# Nineteen Steps Across a Two-Helix Face: A Nanobody Meets a Gfo/Idh/MocA Family Protein

Our target is a Gfo/Idh/MocA family protein from Pseudomonadota, and the stretch shown may be just one domain of it. Families like this one are best known as oxidoreductases that use a nicotinamide cofactor.

Target sequence: MTSDAVRIGVAGLGRAFMLMLPTFCADTRVRLVACAAPRAESRDAFEAEFGGTGYSDVEAMAADPEVEAIYVATPHQMHAEHVE

## The site and the starting nanobody

The surface we care about is mostly helical. One part runs from Arg15 to Cys25, another from Glu41 to Phe50, and the loop residues Leu13 and Arg39 sit at the edges. It is a mixed surface. Leu13, Phe17, Met18, Leu21, Phe46 and Phe50 offer grease, Glu41, Asp44 and Glu49 bring negative charge, and Arg15 and Arg39 bring positive charge.

The binder is a nanobody, a single antibody domain that reaches its target with three loops, CDR1 to CDR3.

Starting binder sequence: QVQLQESGGGLVQAGGSLRLSCAASGRTDFIFQMGWFRQAPGKEREFVAAISAIRGNTKYVDSVKGRFTISRDNSKNTVYLEMNSLKPEDTAVYYCGASEEFISIDYFSATVDYWGQGTQVTVSS

Predicted structure:
Amino acid sequence: MTSDAVRIGVAGLGRAFMLMLPTFCADTRVRLVACAAPRAESRDAFEAEFGGTGYSDVEAMAADPEVEAIYVATPHQMHAEHVE
Amino acid sequence: QVQLQESGGGLVQAGGSLRLSCAASGRTDFIFQMGWFRQAPGKEREFVAAISAIRGNTKYVDSVKGRFTISRDNSKNTVYLEMNSLKPEDTAVYYCGASEEFISIDYFSATVDYWGQGTQVTVSS
């Protein structure tokens, strides 16, 4: 399988993230590989649904070489920041 | 706000089967997990089964494993509980629950935000 999907780390697993779930699941050009969130229970849910690695903070996630870009899930504005 | 409507309860002889349905309506965009609980007279409500939205991960209470199956039709925002090999001790009011928390299924029973009205299941010997 040749992958041209962007490997995304998600910062925040709250309501803004949940609004994006249909988009993340439908878009084959995006692959979720990591998340950063304070609750282990939410990180466990992310790993169960998407795989990848959960982090307790964004800085640790940004250091993960699998993460090409970070999507910051906020309630009013959705945006992604390129890692590097 | 979300409304949950159960259906499919009734009276059945021991060894029989029933299929419960729970349809979610309203603002369902945030519903991640749905499941079933039951309450027999004089008992506390107990968890029965749950299922997650994306992968369909499931969890069951031990007393129903192998007899009950939970499933989900996301296009209809509906969950089902197929109950086979019913026993008199399965007699209870069955409640549908839904959670807006993005959290491990192991924590579902502590995170239910919405409840249905309940549907009676009576298993006669």

Residues are numbered sequentially along each chain, not by an antibody scheme. Everything here about structure and binding is computed, not observed at the bench.

In the starting model, CDR1 lays binder Phe30 and Phe32 against the first helical stretch, with Phe32 also reaching Glu49. CDR2 gathers around Glu49: Ser52, Arg55 and Asn57 all hydrogen-bond there, while Ile54 fills a greasy patch. In CDR3, Glu100 and Glu101 form salt bridges with target Arg15 and Arg39, Phe102 sits among Leu13, Phe17, Met18, Ala45 and Phe46, and Ile103, Ser104 and Tyr107 meet Glu41.

At each step we alter the best design so far and ask whether the result should replace it.

## Ser104 to Tyr

We begin in CDR3. Ser104 touches target Glu41 through a backbone-to-backbone hydrogen bond, so its own side chain does little. The change puts a large aromatic ring there.

The design ranks worse, and we keep the start. The model cannot place Tyr104 reliably, so the contacts do not tell us why.

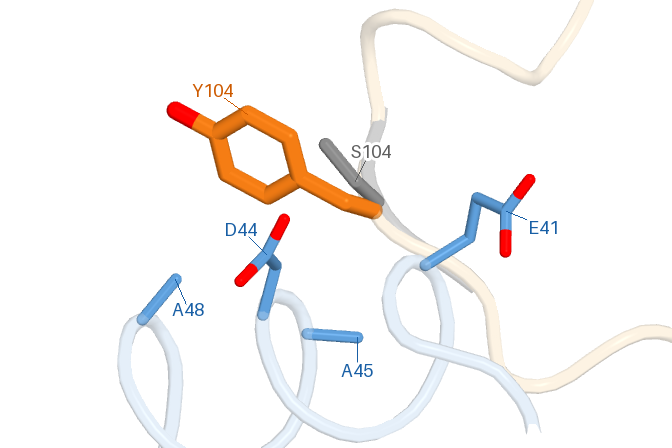
Close-up of Ser104 to Tyr, old side chain gray and new one orange, with target residues Glu41, Asp44, Ala45 and Ala48 in blue. Only one of the repeated predictions is pictured each time, with dashes for its possible hydrogen bonds; the discussion ignores those that don't recur across predictions.

## Phe32 to Val with Arg55 to Glu

Two changes now. Phe32, in CDR1, lies against target Met18 and Glu49. Arg55, in CDR2, holds Glu49 with packing and hydrogen bonds from both its backbone and its side chain. Valine shrinks the first; glutamate reverses the charge of the second.

The pair is predicted to destabilize the complex, and neither change is kept. Neither new residue has a dependable position. A negative Glu55 beside negative Glu49 probably hurts, but the two changes cannot be separated.

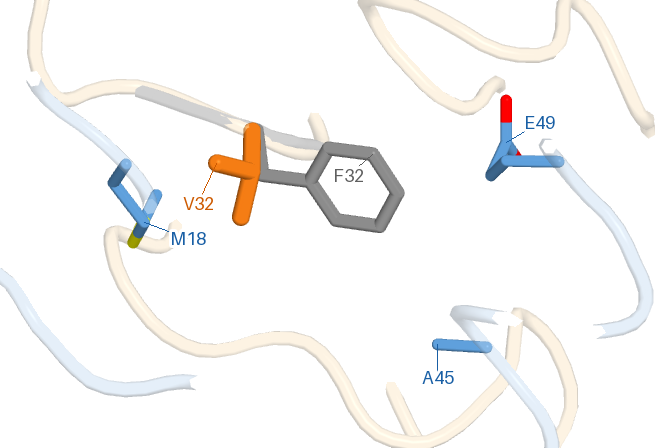
Close-up of Phe32 to Val, laid onto the earlier design's pose, with target residues Met18, Ala45 and Glu49.

## Ser52 to Ile

Ser52 is a small CDR2 residue that hydrogen-bonds to target Glu49. Isoleucine is bulkier and purely greasy.

This one ranks far worse, so Ser52 stays. Ile52 has no trustworthy placement, but its side chain cannot hydrogen-bond to Glu49, and that loss is the likely reason.

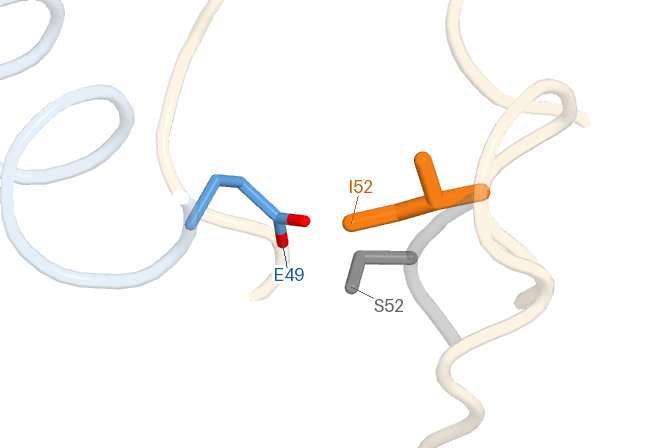
Close-up of Ser52 to Ile, with target residue Glu49.

## Ile103 to His

Back in CDR3, Ile103 rests against target Glu41. Histidine swaps its greasy side chain for a polar ring.

The predicted loss is large, and the best design so far is still the start. The model does not settle on a position for His103. Perhaps a polar ring is a poor substitute for a greasy side chain here, though no contact confirms it.

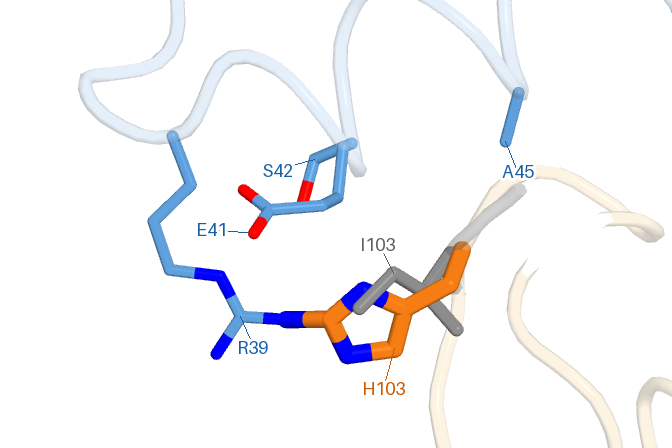
Close-up of Ile103 to His, with target residues Arg39, Glu41, Ser42 and Ala45.

## Asn57 to Ile

Asn57, in CDR2, hydrogen-bonds to target Glu49. Isoleucine gives up that polar group for a greasy one, much as at Ser52.

Here the design ranks better and becomes the best design so far. Ile57 packs on target Ala48 as well as Glu49. The likely gain is greasy contact with Ala48, enough to outweigh the lost hydrogen bond in the prediction.

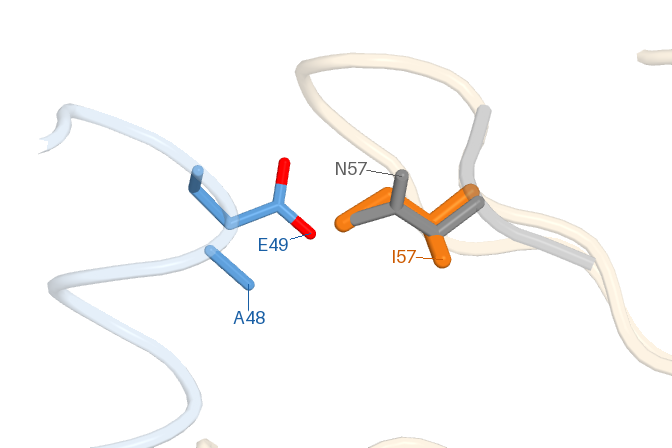
Close-up of Asn57 to Ile, with target residues Ala48 and Glu49.

## Phe32 to Ile with Ser52 to Arg

With Ile57 in place, we alter two neighbors of Glu49. Phe32 packs on target Met18 and Glu49, and Ser52 hydrogen-bonds to Glu49. The first becomes a smaller, non-aromatic side chain, the second a long, positive one.

The pair ranks far worse and is dropped. Arginine's charge ought to suit Glu49, yet neither new residue is placed with confidence. The contacts cannot say which change does the damage.

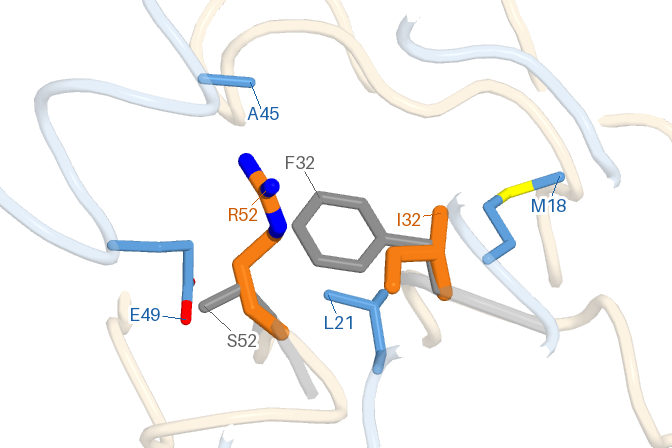
Close-up of Ser52 to Arg and Phe32 to Ile, with target residues Met18, Leu21, Ala45 and Glu49.

## Phe32 to Trp with Ile54 to Leu

Phe32 changes again, this time to a larger aromatic. Alongside it, Ile54, which packs on target Leu21, Cys25, Glu49 and Phe50, becomes leucine, a greasy residue of the same size but different shape.

The result ranks worse, and the best design so far holds. Trp32 leaves Met18 and packs on Leu21 and Glu49, while Leu54 keeps only Cys25 and Phe50. Less complete packing is a fair inference, shared between the two changes.

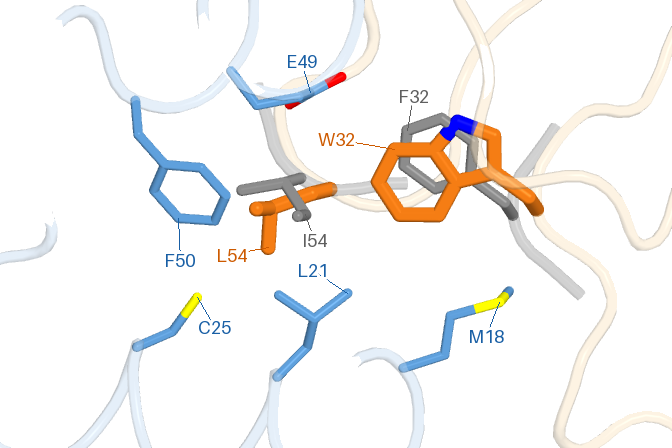
Close-up of Ile54 to Leu and Phe32 to Trp, with target residues Met18, Leu21, Cys25, Glu49 and Phe50.

## Glu100 to Trp

Glu100, in CDR3, makes a salt bridge with target Arg15. Tryptophan offers a broad aromatic surface with no charge.

The change is predicted to destabilize the complex, so Glu100 remains. Trp100 still packs on Arg15, but the salt bridge is gone and Phe30 loses its own contact with Arg15. The missing charge pair is the likely cost, even though Phe102 picks up a contact with Glu49.

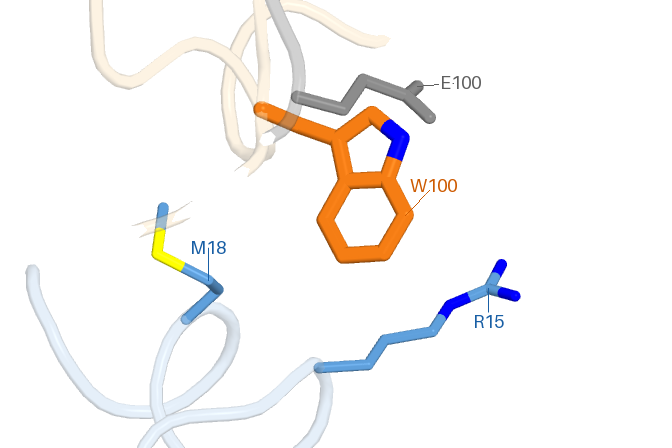
Close-up of Glu100 to Trp, with target residues Arg15 and Met18.

## Phe30 to Met

Phe30, in CDR1, packs on target Arg15, Met18 and Leu19. Methionine is also greasy, but flexible and not aromatic.

The ranking hardly moves, and the change is not carried forward. Met30 touches the same three residues, which suggests that greasy bulk matters more here than an aromatic ring.

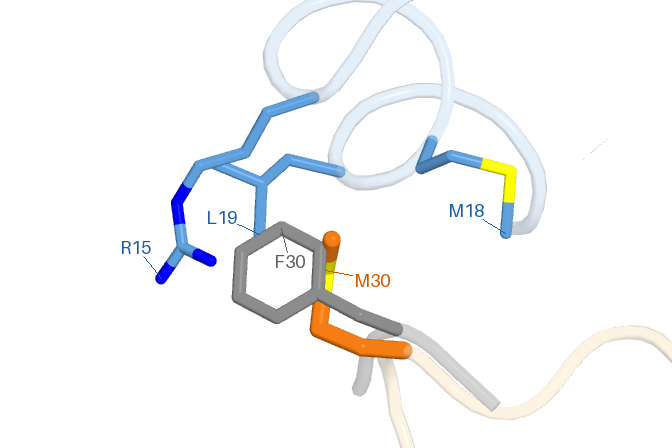
Close-up of Phe30 to Met, with target residues Arg15, Met18 and Leu19.

## Phe102 to Val

Phe102 is the greasy center of CDR3. It packs on target Leu13, Phe17, Met18, Ala45 and Phe46, and its backbone hydrogen-bonds to Ser42. Valine stays greasy but is much smaller.

The design ranks far worse, and Phe102 stays. Val102 keeps the backbone bond and its contacts with Leu13 and Met18, but no longer reaches Phe17, Ala45 or Phe46. New contacts from Phe32 and Ile54 do not make up for it. Valine is probably too small to fill this space.

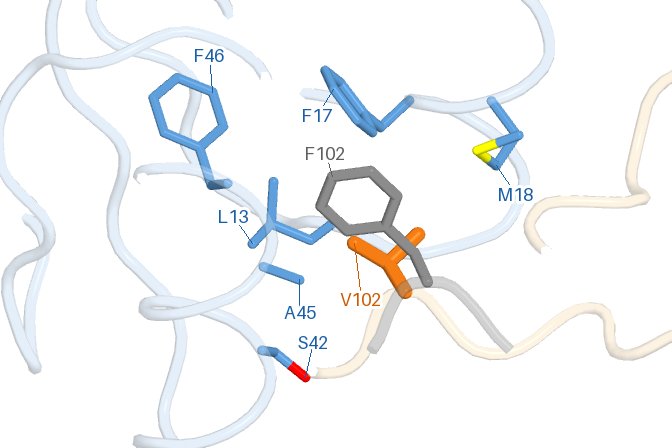
Close-up of Phe102 to Val, with target residues Leu13, Phe17, Met18, Ser42, Ala45 and Phe46.

## Ser52 to Thr

We return to Ser52 and its hydrogen bond to target Glu49. Threonine keeps the hydroxyl and adds one methyl group.

The two designs rank about level, so the best design so far is unchanged. Thr52 still hydrogen-bonds to Glu49. This fits the idea that a small side chain with a hydroxyl is what counts here.

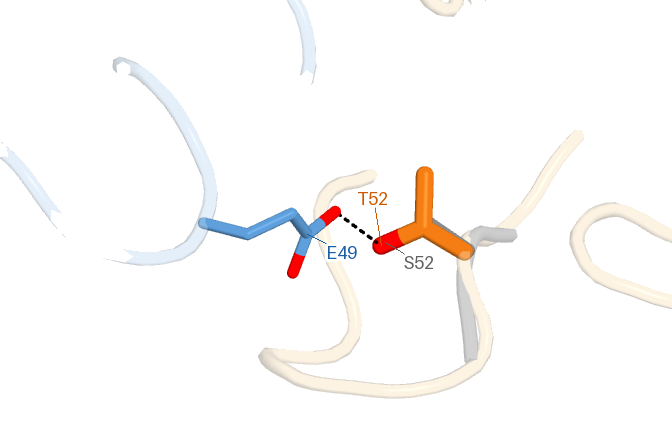
Close-up of Ser52 to Thr, with target residue Glu49.

## Ser104 to Trp

Ser104 still meets target Glu41 through its backbone alone. Tryptophan is another large aromatic for this position.

The prediction shows no real difference, and serine stays. Trp104 keeps the backbone bond and packs on Glu41, Asp44 and Ala48. Those extra contacts bring no predicted gain, and the model does not explain why.

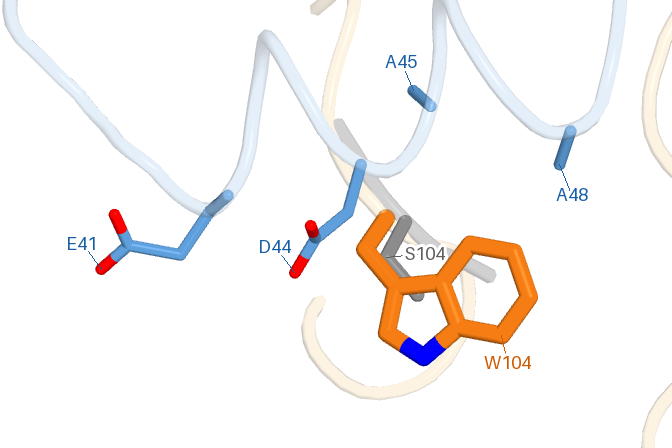
Close-up of Ser104 to Trp, with target residues Glu41, Asp44, Ala45 and Ala48.

## Tyr107 to His

Tyr107, late in CDR3, packs on target Glu41. Histidine keeps an aromatic ring but makes it smaller.

The ranking is essentially unchanged, and tyrosine stays. His107 still packs on Glu41, so either ring seems able to fill this modest role.

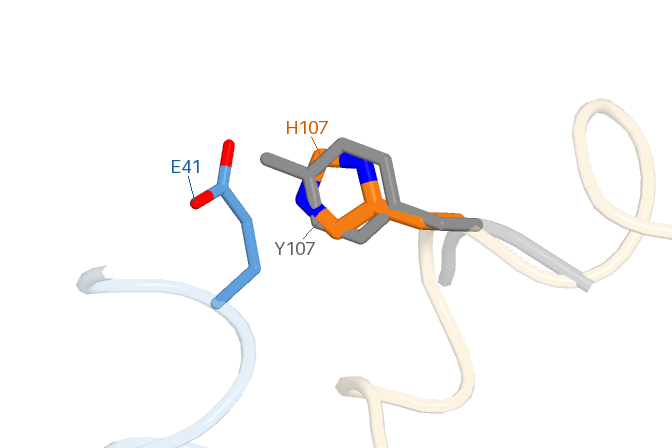
Close-up of Tyr107 to His, with target residue Glu41.

## Arg55 to Gly

In the best design so far, Arg55 packs on target Glu49, hydrogen-bonds to it through its backbone, and uses its side chain to hydrogen-bond to the backbone of Ala48. Glycine removes that side chain altogether.

The complex is predicted to be strongly destabilized, and Arg55 is retained. Gly55 holds no lasting contact with the target, and neighboring Ile54 loses Leu21. The likely reason is simple: the side chain that did the work is missing.

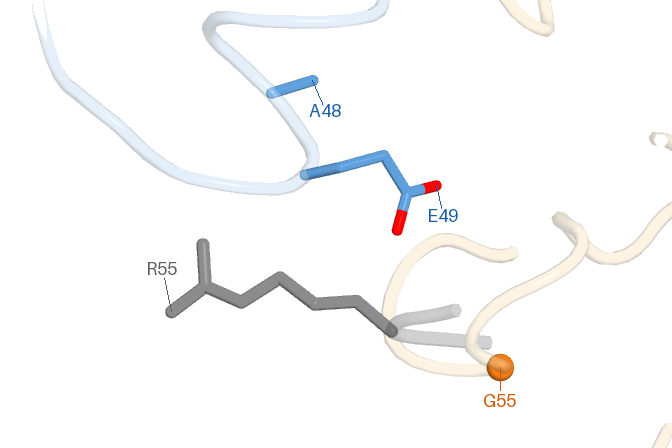
Close-up of Arg55 to Gly, with target residues Ala48 and Glu49.

## Phe32 to Leu with Ser104 to Lys

Phe32 packs on target Met18 and Glu49, while Ser104 makes its backbone bond to Glu41. Leucine removes the aromatic ring from the first; lysine brings a long, positive side chain to the second, near Asp44.

Together they rank far worse, and both are set aside. Leu32 keeps Met18 but not Glu49. Lys104 packs on Asp44 without a salt bridge, and the backbone bond to Glu41 disappears. Phe102 also loses Met18 and its bond to Ser42, and Tyr107 loses Glu41. The damage is broad, and we cannot divide it between the two changes.

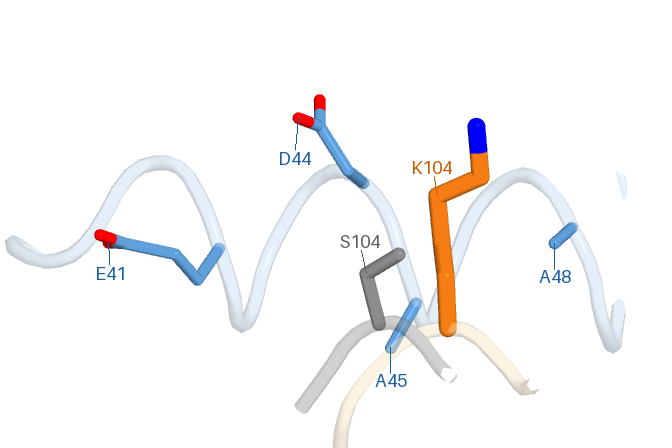
Close-up of Ser104 to Lys, with target residues Glu41, Asp44, Ala45 and Ala48.

## Phe32 to Tyr

Phe32 now changes alone. It packs on target Met18 and Glu49, and tyrosine keeps the ring while adding a hydroxyl.

This design ranks better and replaces the best design so far. Tyr32 packs on Glu49 and also hydrogen-bonds to it, though the contact with Met18 is no longer steady. The added hydrogen bond is the likely source of the gain.

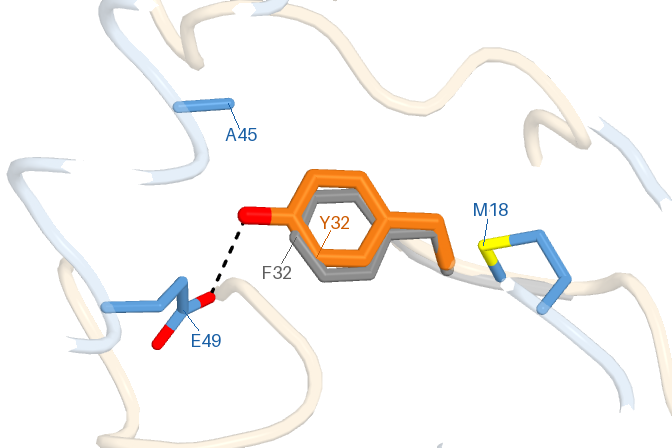
Close-up of Phe32 to Tyr, with target residues Met18, Ala45 and Glu49.

## Ile54 to Arg with Ile57 to Asp

Both changes fall in CDR2. Ile54 packs on target Leu21, Cys25, Glu49 and Phe50; Ile57 packs on Ala48 and Glu49. One greasy side chain becomes positive, the other negative.

The pair ranks far worse, and both isoleucines stay. Neither new residue can be placed with confidence. Putting charge where greasy contacts were is a plausible cause, and Asp57 would also sit near negative Glu49, but the shares remain unknown.

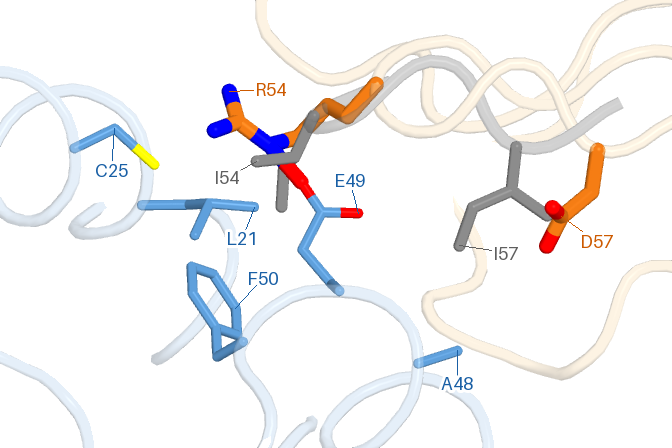
Close-up of Ile54 to Arg and Ile57 to Asp, with target residues Leu21, Cys25, Ala48, Glu49 and Phe50.

## Gln33 to Ser with Ser104 to Arg

Gln33, in CDR1, has no steady contact with the target, and it becomes a smaller serine. Ser104, with its backbone bond to target Glu41, becomes arginine, long and positive like the lysine tried earlier.

The pair is predicted to stabilize the complex and becomes the best design so far. Arg104 keeps the backbone bond and adds packing and a salt bridge with Asp44. Tyr32 regains Met18, while Ser33 still touches nothing steadily. The new charge pair is a likely contributor, but Ser33 came along with it, so the credit stays shared.

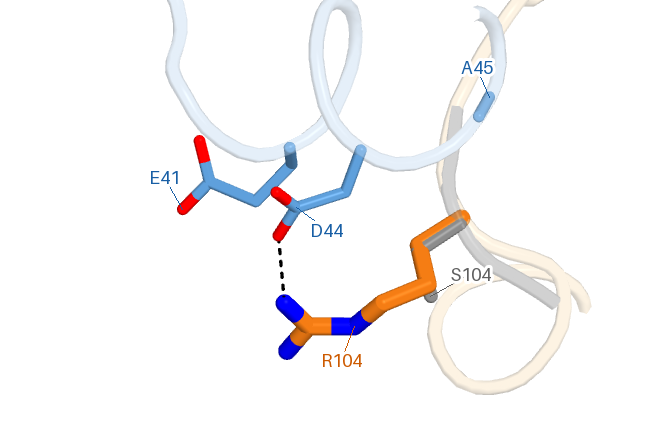
Close-up of Ser104 to Arg, with target residues Glu41, Asp44 and Ala45.

## Tyr32 to Phe with Ile103 to Val

Tyr32 packs on target Met18 and Glu49 and hydrogen-bonds to Glu49; the change takes its hydroxyl away again. Ile103 packs on Glu41 and becomes valine, slightly smaller but still greasy.

The design ranks far worse, and neither change is kept. Phe32 and Val103 keep their packing, but the hydrogen bond to Glu49 is lost. Arg104, itself unaltered, loses both its backbone bond to Glu41 and its salt bridge with Asp44. Those losses fit the result, though we cannot say which change causes them.

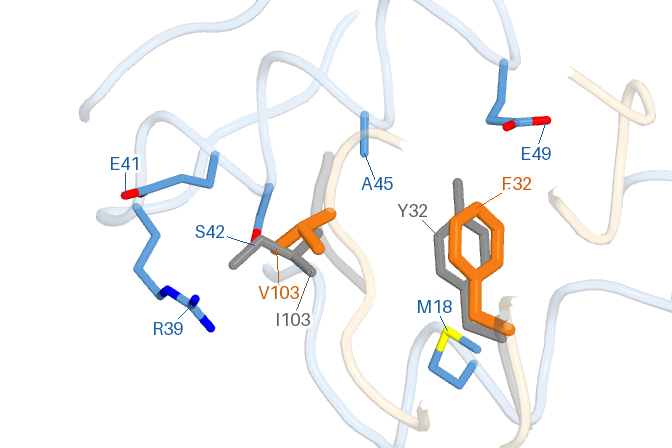
Close-up of Tyr32 to Phe and Ile103 to Val, with target residues Met18, Arg39, Glu41, Ser42, Ala45 and Glu49.

## The final design

The overall best is therefore the design from the step before, carrying Tyr32, Ser33, Ile57 and Arg104. It ranks far better than the start, with a confidently modelled interface.

Final binder sequence: QVQLQESGGGLVQAGGSLRLSCAASGRTDFIYSMGWFRQAPGKEREFVAAISAIRGITKYVDSVKGRFTISRDNSKNTVYLEMNSLKPEDTAVYYCGASEEFIRIDYFSATVDYWGQGTQVTVSS

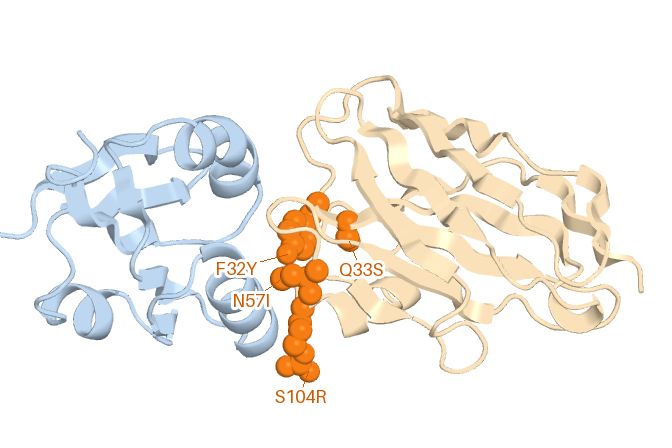
The whole final complex, target pale blue and binder pale orange, with the side chains that differ from the start shown as orange spheres.

## What this target wants from a binder

The predictions favor a binder that treats Glu49 as a hub. At position 32 they favor tyrosine, an aromatic ring that can also hydrogen-bond; valine, isoleucine, leucine and tryptophan all appear in losing designs, but always with a second change. Position 52 favors a small side chain with a hydroxyl, serine or threonine, and isoleucine does badly there. Arg55 is worth keeping, since glycine alone costs a great deal.

Greasy contact matters just as much. Phe102 needs its full size, and Ile57 outranks asparagine. Ile54 looks best left greasy, though both of its replacements were tested in pairs. Ile103 also looks worth keeping: histidine fails alone, and valine fails in company. Phe30 and Tyr107 are more forgiving, accepting methionine and histidine respectively.

Charge should be matched to its partner. Glu100 suits Arg15, and Glu101 appears to suit Arg39, although it was never varied. Arg104 pairs well with Asp44 in the model, but lysine's poor showing, in a different pair, warns that positive charge alone may not be enough.

What the predictions advise against is trimming Phe102, stripping the side chain from Arg55, or giving up the hydrogen bond at position 52. Placing negative charge near Glu49 also looks unwise, though that evidence comes only from paired changes.